Reading a helical minibinder against calmodulin

The target is calmodulin: MAEQLTEEQIAEFKEAFALFDKDGDGTITTKELGTVMRSLGQNPTEAELQDMINEVDADGNGTIDFPEFLSLMARKMKEQDSEEELIEAFKVFDRDGNGLISAAELRHVMTNLGEKLTDDEVDEMIREADIDGDGHINYEEFVRMMVSK

The starting binder is: SSARRARINWLTIVIKIIEQIIEDLRRQIRETQRRLKRAMASDDPDEEEIDRLIDRLARLWRRLTRYRYLLQYLKAKLAALQ

This is the structural model for those sequences.
């Protein structure tokens, strides 16, 4: 992974690590490594866990400190496909589940978000996304607005 | 142009939606972590409950990570249009 962890992510990992630092001494056991990683959404294999343990516990003392844990997490982070998340965002607009966004639904969402677009700006949003000219935005049109160049 | 303005407006609104989803996920993670801490500290820990809470944390974290990647992507798109 070439991505750097943000300070927010580091703080979140520290909170998760601390749940398993039972003695409060800044370490977890090697037996707990897999559980901590799973609580953070990772699913290392037993072989991967053993490789990680061998890398950070060269002294064989059975403990892992937070800097060691953080380095292991930084390497496991991977790029993700976000199609499901775009579908979820579309569903915020499409409250009745008919697969379409109307101008009324768009205005409703904007009001809930505190956005102050004029009626002309909302009409422009619909017109520019609506390839079919039917006055509604389907999922394909929505995705194009999000990912097109 | 009108197409550019419309796209900026769509991205702005969707980014706000995703930011709200992320904050809700973070709240759920903190609540679930608190429940896990209490379950692990019990005099007679219920290991099945602990496992269920860890599984829930795993699911919440996977969703949070995926939404953060989407948010980063959409913010880059918005910046390129401005």
């Amino acid at each position: 992974m070439a991505e750097q962890l943000t300070e927010e992510q580091i703080a979140e990992f520290k909170e998760a690590f601390a749940l398993f630092d039972k003695d409060g001494d800044g370490t977890i056991t090697t037996k707990e490594l897999g559980t901590v990683m799973r609580s953070l959404g990772q699913n290392p294999t037993e072989a991967e866990l053993q490789d990680m343990i061998n890398e950070v516990d060269a002294d064989g003392n059975g403990t892992i400190d937070f800097p060691e844990f953080l380095s292991l997490m930084a390497r496991k982070m991977k790029e993700q496909d976000s199609e499901e998340e775009l579908i979820e965002a579309f569903k915020v607009f499409d409250r009745d589940g008919n697969g379409l966004i109307s101008a009324a639904e768009l205005r409703h969402v904007m009001t809930n978000l505190g956005e102050k677009l004029t009626d002309d700006e909302v009409d422009e949003m619909i017109r520019e996304a609506d390839i079919d000219g039917d006055g509604h935005i389907n999922y394909e049109e929505f995705v194009r607005m999000m990912v097109s160049k | 142009s009108s197409a550019r303005r419309a796209r900026i407006n769509w991205l702005t609104i969707v980014i706000k939606i995703i930011e709200q989803i992320i904050e809700d996920l973070r709240r759920q993670i903190r609540e679930t972590q608190r429940r896990l801490k209490r379950a692990m500290a019990s005099d007679d820990p219920d290991e099945e409950e602990i496992d269920r809470l860890i599984d829930r944390l795993a699911r919440l974290w996977r969703r949070l990570t995926r939404y953060r990647y989407l948010l980063q992507y959409l913010k880059a798109k918005l910046a390129a249009l401005q």

All structures and outcomes here are computed, and none has been tested experimentally.

Q: What does R66H, in the binder's second helix, do?

A: It is predicted to be damaging. Arginine forms salt bridges with the target's E84 and E85, whereas neutral histidine hydrogen-bonds to Q80 and E85. Binder L70 and Y73 also lose contacts, so the cause may not be local. The start remains the incumbent.

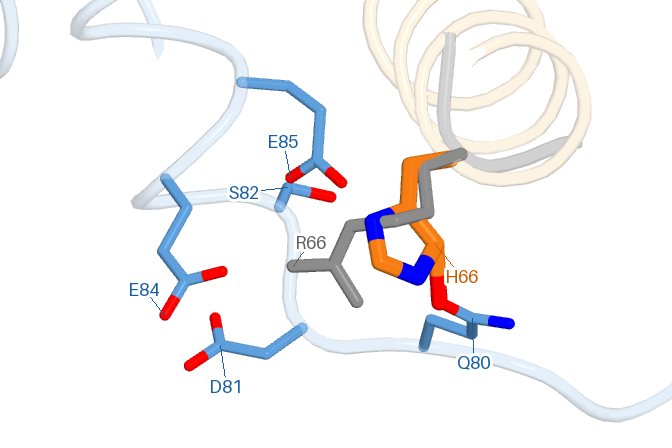
R66H beside target Q80, E84 and E85, with the old side chain gray, the new one orange and target residues blue. Here and below, any dashes link polar atoms that lie close in one sampled model; only those that persist from model to model count as bonds in the text.

Q: How does a mutant with L11F, R26V and Q33D, all in the first helix, fare?

A: Predicted affinity is about level, and the incumbent stays. F11 rests on the target's M146 as leucine does. V26 gives up salt bridges to target E8 and E12, and D33 leaves target L19, suggesting that these contacts are dispensable.

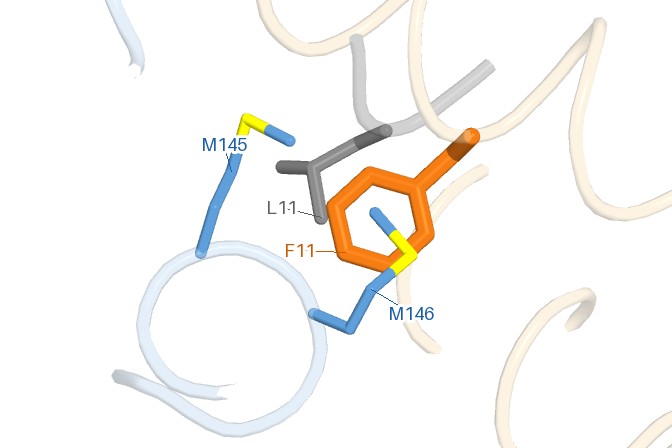
L11F beside target M145 and M146.

Q: What about W10Y in the first helix with L70Y in the second?

A: Predicted affinity is far lower, so both are dropped. W10 fills a hydrophobic pocket in the target. The smaller tyrosine keeps the hydrogen bond to M125's backbone but no longer reaches F93, I101, L106 or F142. Y70 loses target S82. An underfilled pocket is the likely cause, though neither edit is tested alone.

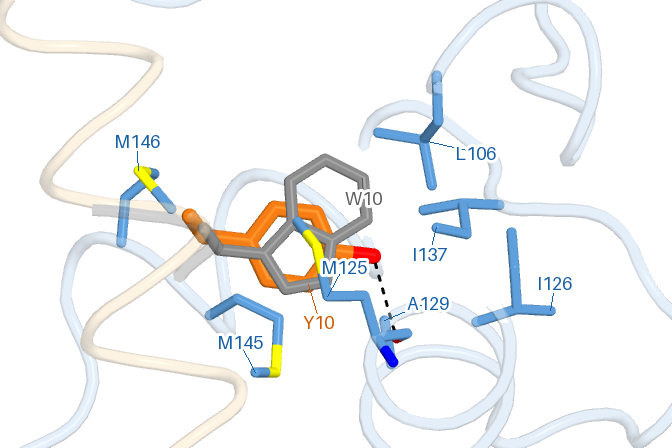
W10Y among target L106, M125, A129, I137 and M145.

Q: What follows from combining R26K, R66G and K77R?

A: The combination is predicted to be advantageous and becomes the incumbent. R77, near the binder's end, still lies against the target's V147 and adds hydrogen bonds to the backbone of M146 and S148. K26 keeps only the bridge to target E8, and G66 gives up those to E84 and E85. No edit can take sole credit, but the bridges from position 66 appear unnecessary.

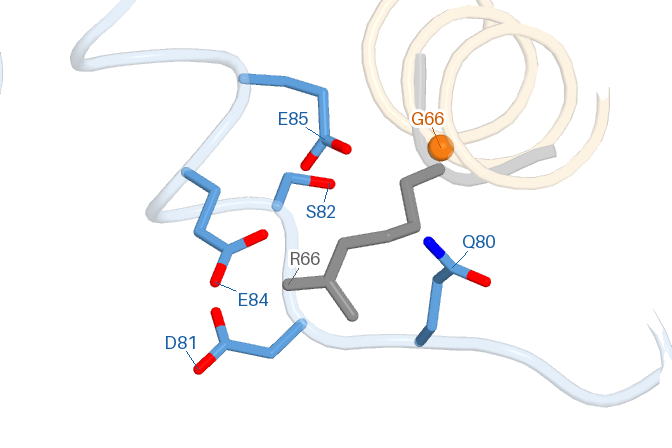
R66G beside target Q80, S82, E84 and E85.

Q: How do A58G and W61F, in the second helix, compare?

A: Predicted affinity is higher, and both are carried forward. F61 keeps tryptophan's contacts with the target's E12 and L40 but loses F13, while G58 only grazes the stretch from R38 to G41. Binder I54 gains target T35. Smaller side chains may let the helix settle more comfortably here.

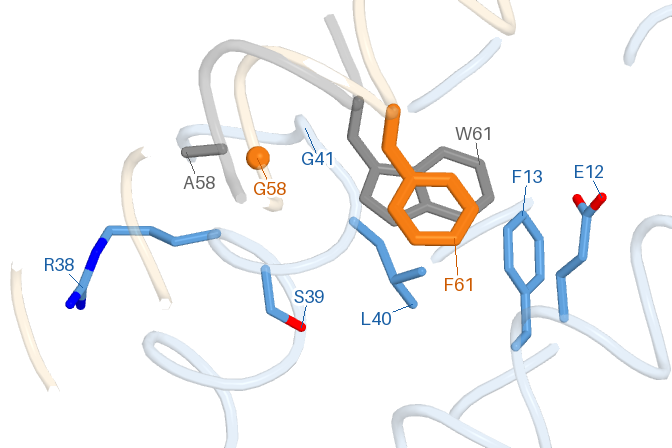
W61F and A58G near target E12, F13, S39 and L40.

Q: And L74F, toward the end of that helix?

A: This edit is predicted to be advantageous and joins the incumbent. Leucine meets only the target's M146, while the larger ring also reaches L86, plausibly filling a hydrophobic gap. Farther away, binder D55 pairs with target R38, and binder G58 forms a backbone hydrogen bond with target S39.

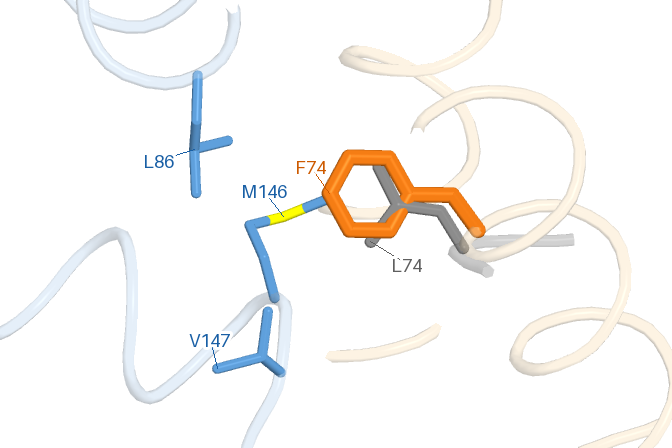
L74F beside target L86, M146 and V147.

Q: What happens with S2Q and R7F, near the binder's N-terminus?

A: They are predicted to be tolerated, leaving the incumbent in place. Q2 stays against the target's E124 but loses the hydrogen bond to E128. F7 still lies on target M145, although its ring cannot donate arginine's hydrogen bonds to the target backbone. Those bonds seem optional.

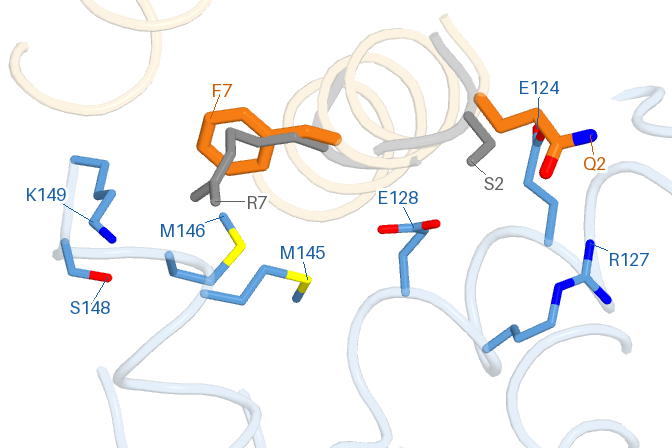
R7F and S2Q near target E124, E128, M145 and S148.

Q: What is the effect of Y73L in the second helix?

A: Predicted affinity hardly moves, and the edit is not kept. Tyrosine leans on the target's V147 and hydrogen-bonds to its backbone, while leucine merely brushes it. This contact apparently contributes little.

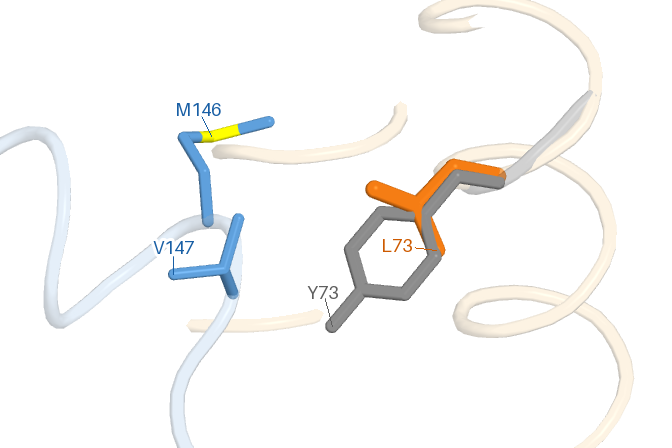
Y73L beside target M146 and V147.

Q: How does the mutant R7E, R62Q, Y73K do?

A: It is predicted to be damaging and is set aside. E7 and K73 hold no stable contact with the target's C-terminal end, and position 62 shifts from target Q80 to G41. Since other replacements at 7 and 73 are tolerated, suspicion falls on that shift or on the new charges, especially a glutamate facing an acidic protein.

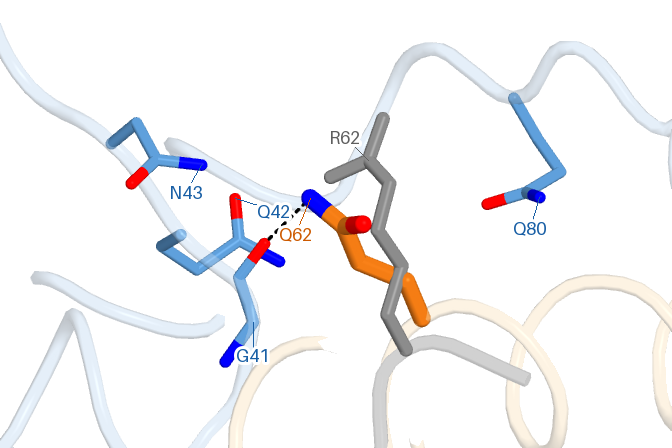
R62Q near target G41, Q42 and Q80.

Q: What comes of R63G, Y73R and R77I, all in the second helix?

A: The set is predicted to be tolerated, without displacing the incumbent. G63 loses a salt bridge to the target's E88, R73 keeps touching V147, and I77 gives up the hydrogen bonds to the backbone of M146 through S148. These polar contacts look expendable.

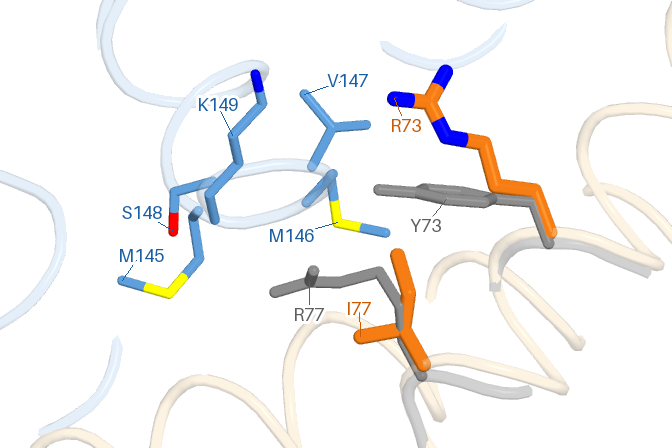
R77I and Y73R beside target M146, V147 and S148.

Q: What do I13M and Q20E do in the first helix?

A: Predicted affinity is essentially unchanged, so neither is adopted. Flexible methionine keeps isoleucine's contacts with the target's F93, M110 and M125 and extends to L106, V109 and L113. E20, like glutamine, only skims target L113. Touching more residues need not improve a design.

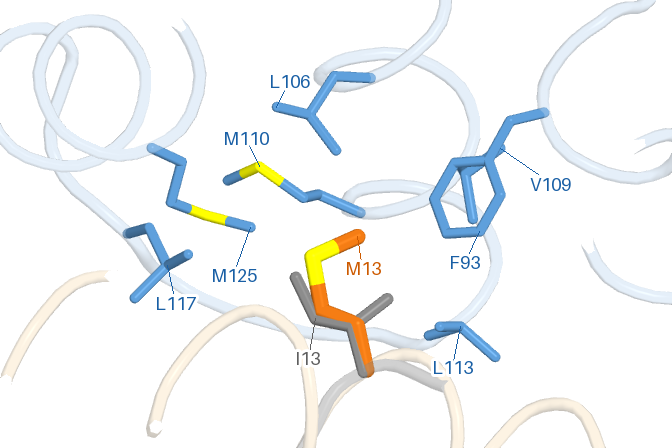
I13M among target F93, L106, V109, M110, L113 and M125.

Q: How about R62N, L64E and F74L together?

A: They are predicted to be severely damaging and are discarded. N62 trades the target's Q80 for G41, E64 brings negative charge close to target E8 and E12, and L74 loses target L86. The last edit undoes an earlier gain, and charge repulsion probably adds to the cost.

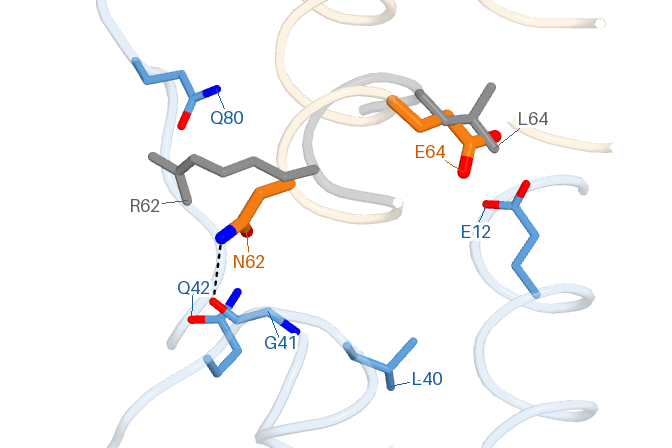
R62N and L64E near target E12, G41 and Q80.

Q: What results from T65N, G66R and R77N?

A: Predicted affinity falls sharply, and the incumbent stands. N65 moves from the target's Q80 to M77, and N77 retains only a hydrogen bond to the backbone of target M146. R66 regains its bridges to target E84 and E85, yet binder D51, G58 and R62 lose bonds to target R38, S39 and Q80. A bulkier middle may unseat the helix.

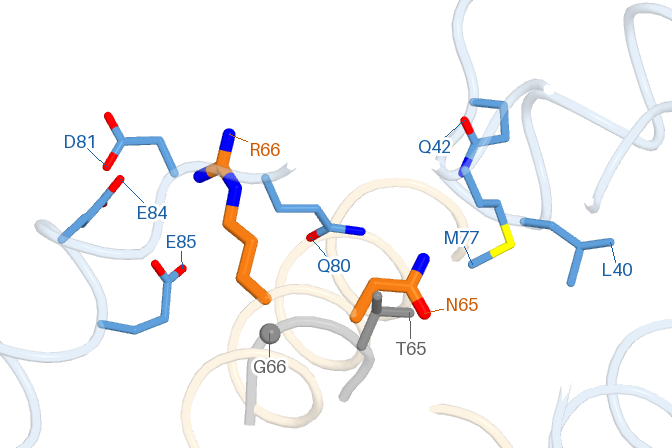
G66R and T65N near target M77, Q80, E84 and E85.

Q: What does T12V do in the first helix?

A: It is predicted to be tolerated but is not retained. Threonine and valine have similar shapes, and both sit at the fringe of the target's E115, so the hydroxyl seems to matter little.

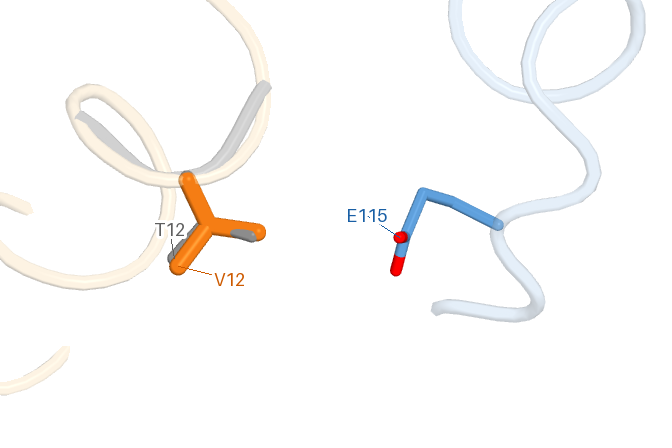
T12V beside target E115.

Q: How does a mutant with V14A, I17G and Y67M compare?

A: Its predicted affinity is lower, so the incumbent remains. In the first helix, A14 keeps the target's F93 but loses F142 and M146, and G17 all but abandons the patch of V92, F93, V109 and L113. M67 lies against target E85 and E88 without tyrosine's hydrogen bonds. Lost hydrophobic burial is a likely contributor, and glycine may also loosen the helix.

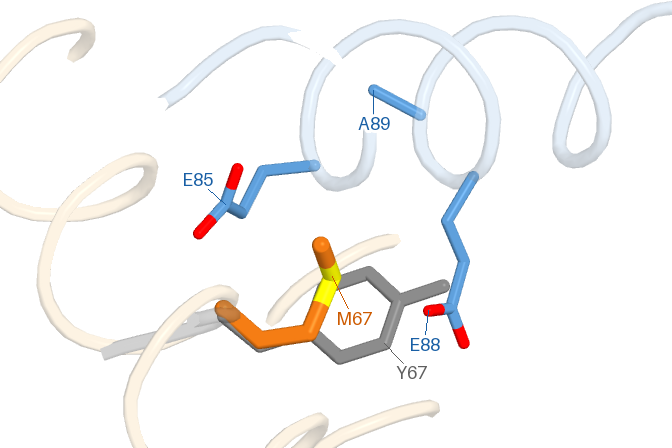
Y67M beside target E85, E88 and A89.

Q: What about Q20M, F61T and F74E?

A: This mutant is predicted to be strongly damaging and goes no further. M20 gains a hold on the target's L113, but T61 loses E12, keeping only L40. E74 loses target L86 and sets a charge against nonpolar M146. Removing both aromatic rings probably outweighs any benefit at position 20.

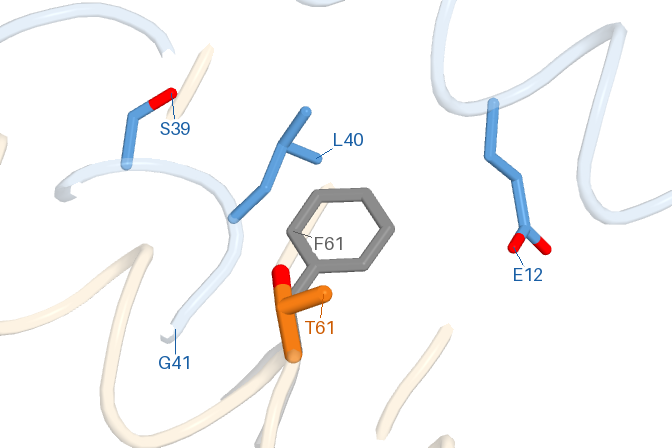
F61T near target E12, S39 and L40.

Q: What follows from A6V, L57I and G58S?

A: Predicted affinity drops, and none is kept. V6 adds contacts with the target's M125 and M145, but binder W10 loses target A129. I57 meets target S39 as leucine does, while S58 swaps glycine's backbone bond to S39 for a bond to R38's backbone. Crowding at 6 or 58 could be responsible.

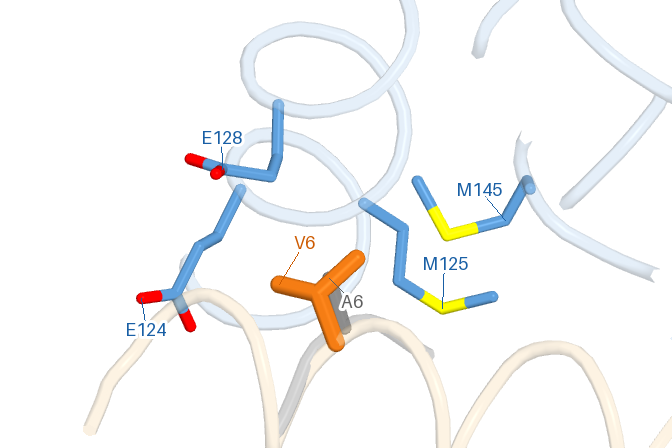
A6V among target E124, M125, E128 and M145.

Q: How do R5Q, M40L and R77G fare?

A: They are predicted to be tolerated, and the incumbent is unchanged. Q5 loses the salt bridge to the target's E124, L40 takes methionine's place against target F20, and G77 makes no lasting contact. The arginines near the binder's ends thus seem to add little.

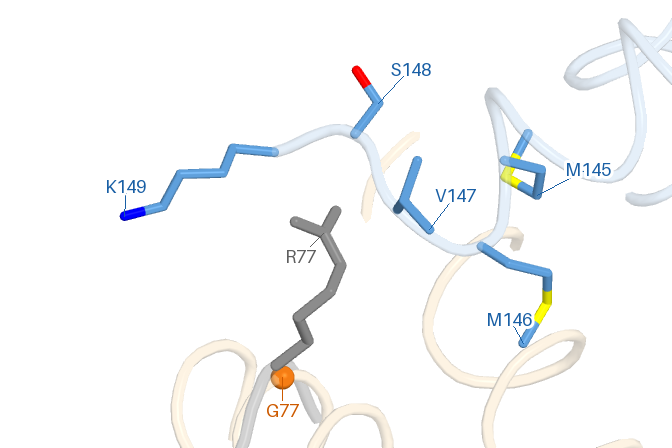
R77G beside target M146, V147 and S148.

Q: What is the effect of F74K?

A: It is predicted to be damaging and is not adopted. Lysine still touches the target's M146 and hydrogen-bonds to the backbone of M145, M146 and S148, but it loses L86. As leucine and glutamate also miss L86, the ring's reach is the likely reason phenylalanine suits this site.

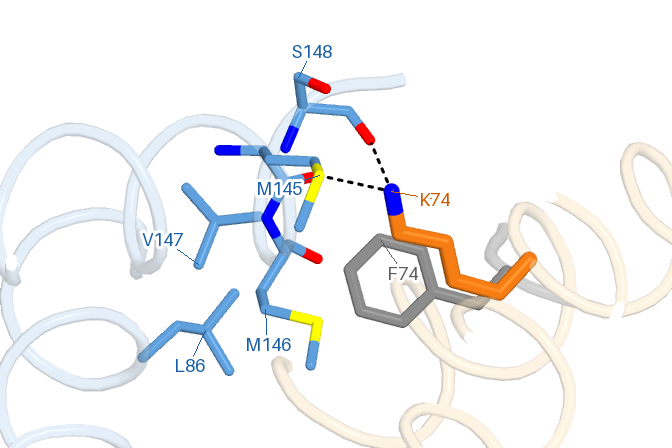
F74K beside target L86, M145, M146 and S148.

The best design carries R26K, A58G, W61F, R66G, L74F and K77R, and its predicted affinity is far higher than the start's: SSARRARINWLTIVIKIIEQIIEDLKRQIRETQRRLKRAMASDDPDEEEIDRLIDRLGRLFRRLTGYRYLLQYFKARLAALQ

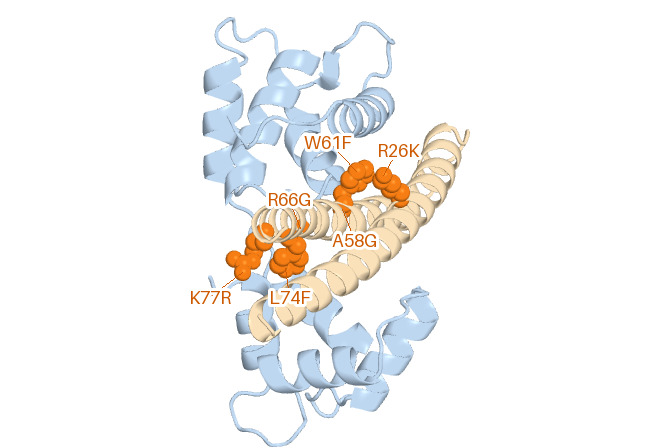
The final complex, with the target pale blue, the binder pale orange and side chains that differ from the start as orange spheres.

The predictions favor a binder that fills calmodulin's hydrophobic surfaces. On the first helix, that means tryptophan at 10 in the pocket around target F93, L106, M125 and F142, supported by isoleucine or methionine at 13, valine at 14 and isoleucine at 17. On the second, the clearest preference is phenylalanine at 74, spanning target L86 and M146. Evidence from combined edits also favors phenylalanine at 61 against target L40, glycine at 58 and 66, and keeping R62 and T65 beside target Q80.

Polar contacts from binder positions 2, 5, 26, 63, 73 and 77 appear negotiable. The predictions argue against shrinking the buried side chains, charging position 74, placing an acid near target E8 and E12, or adding bulk where the helices sit close to the target, even when it brings new salt bridges or hydrogen bonds.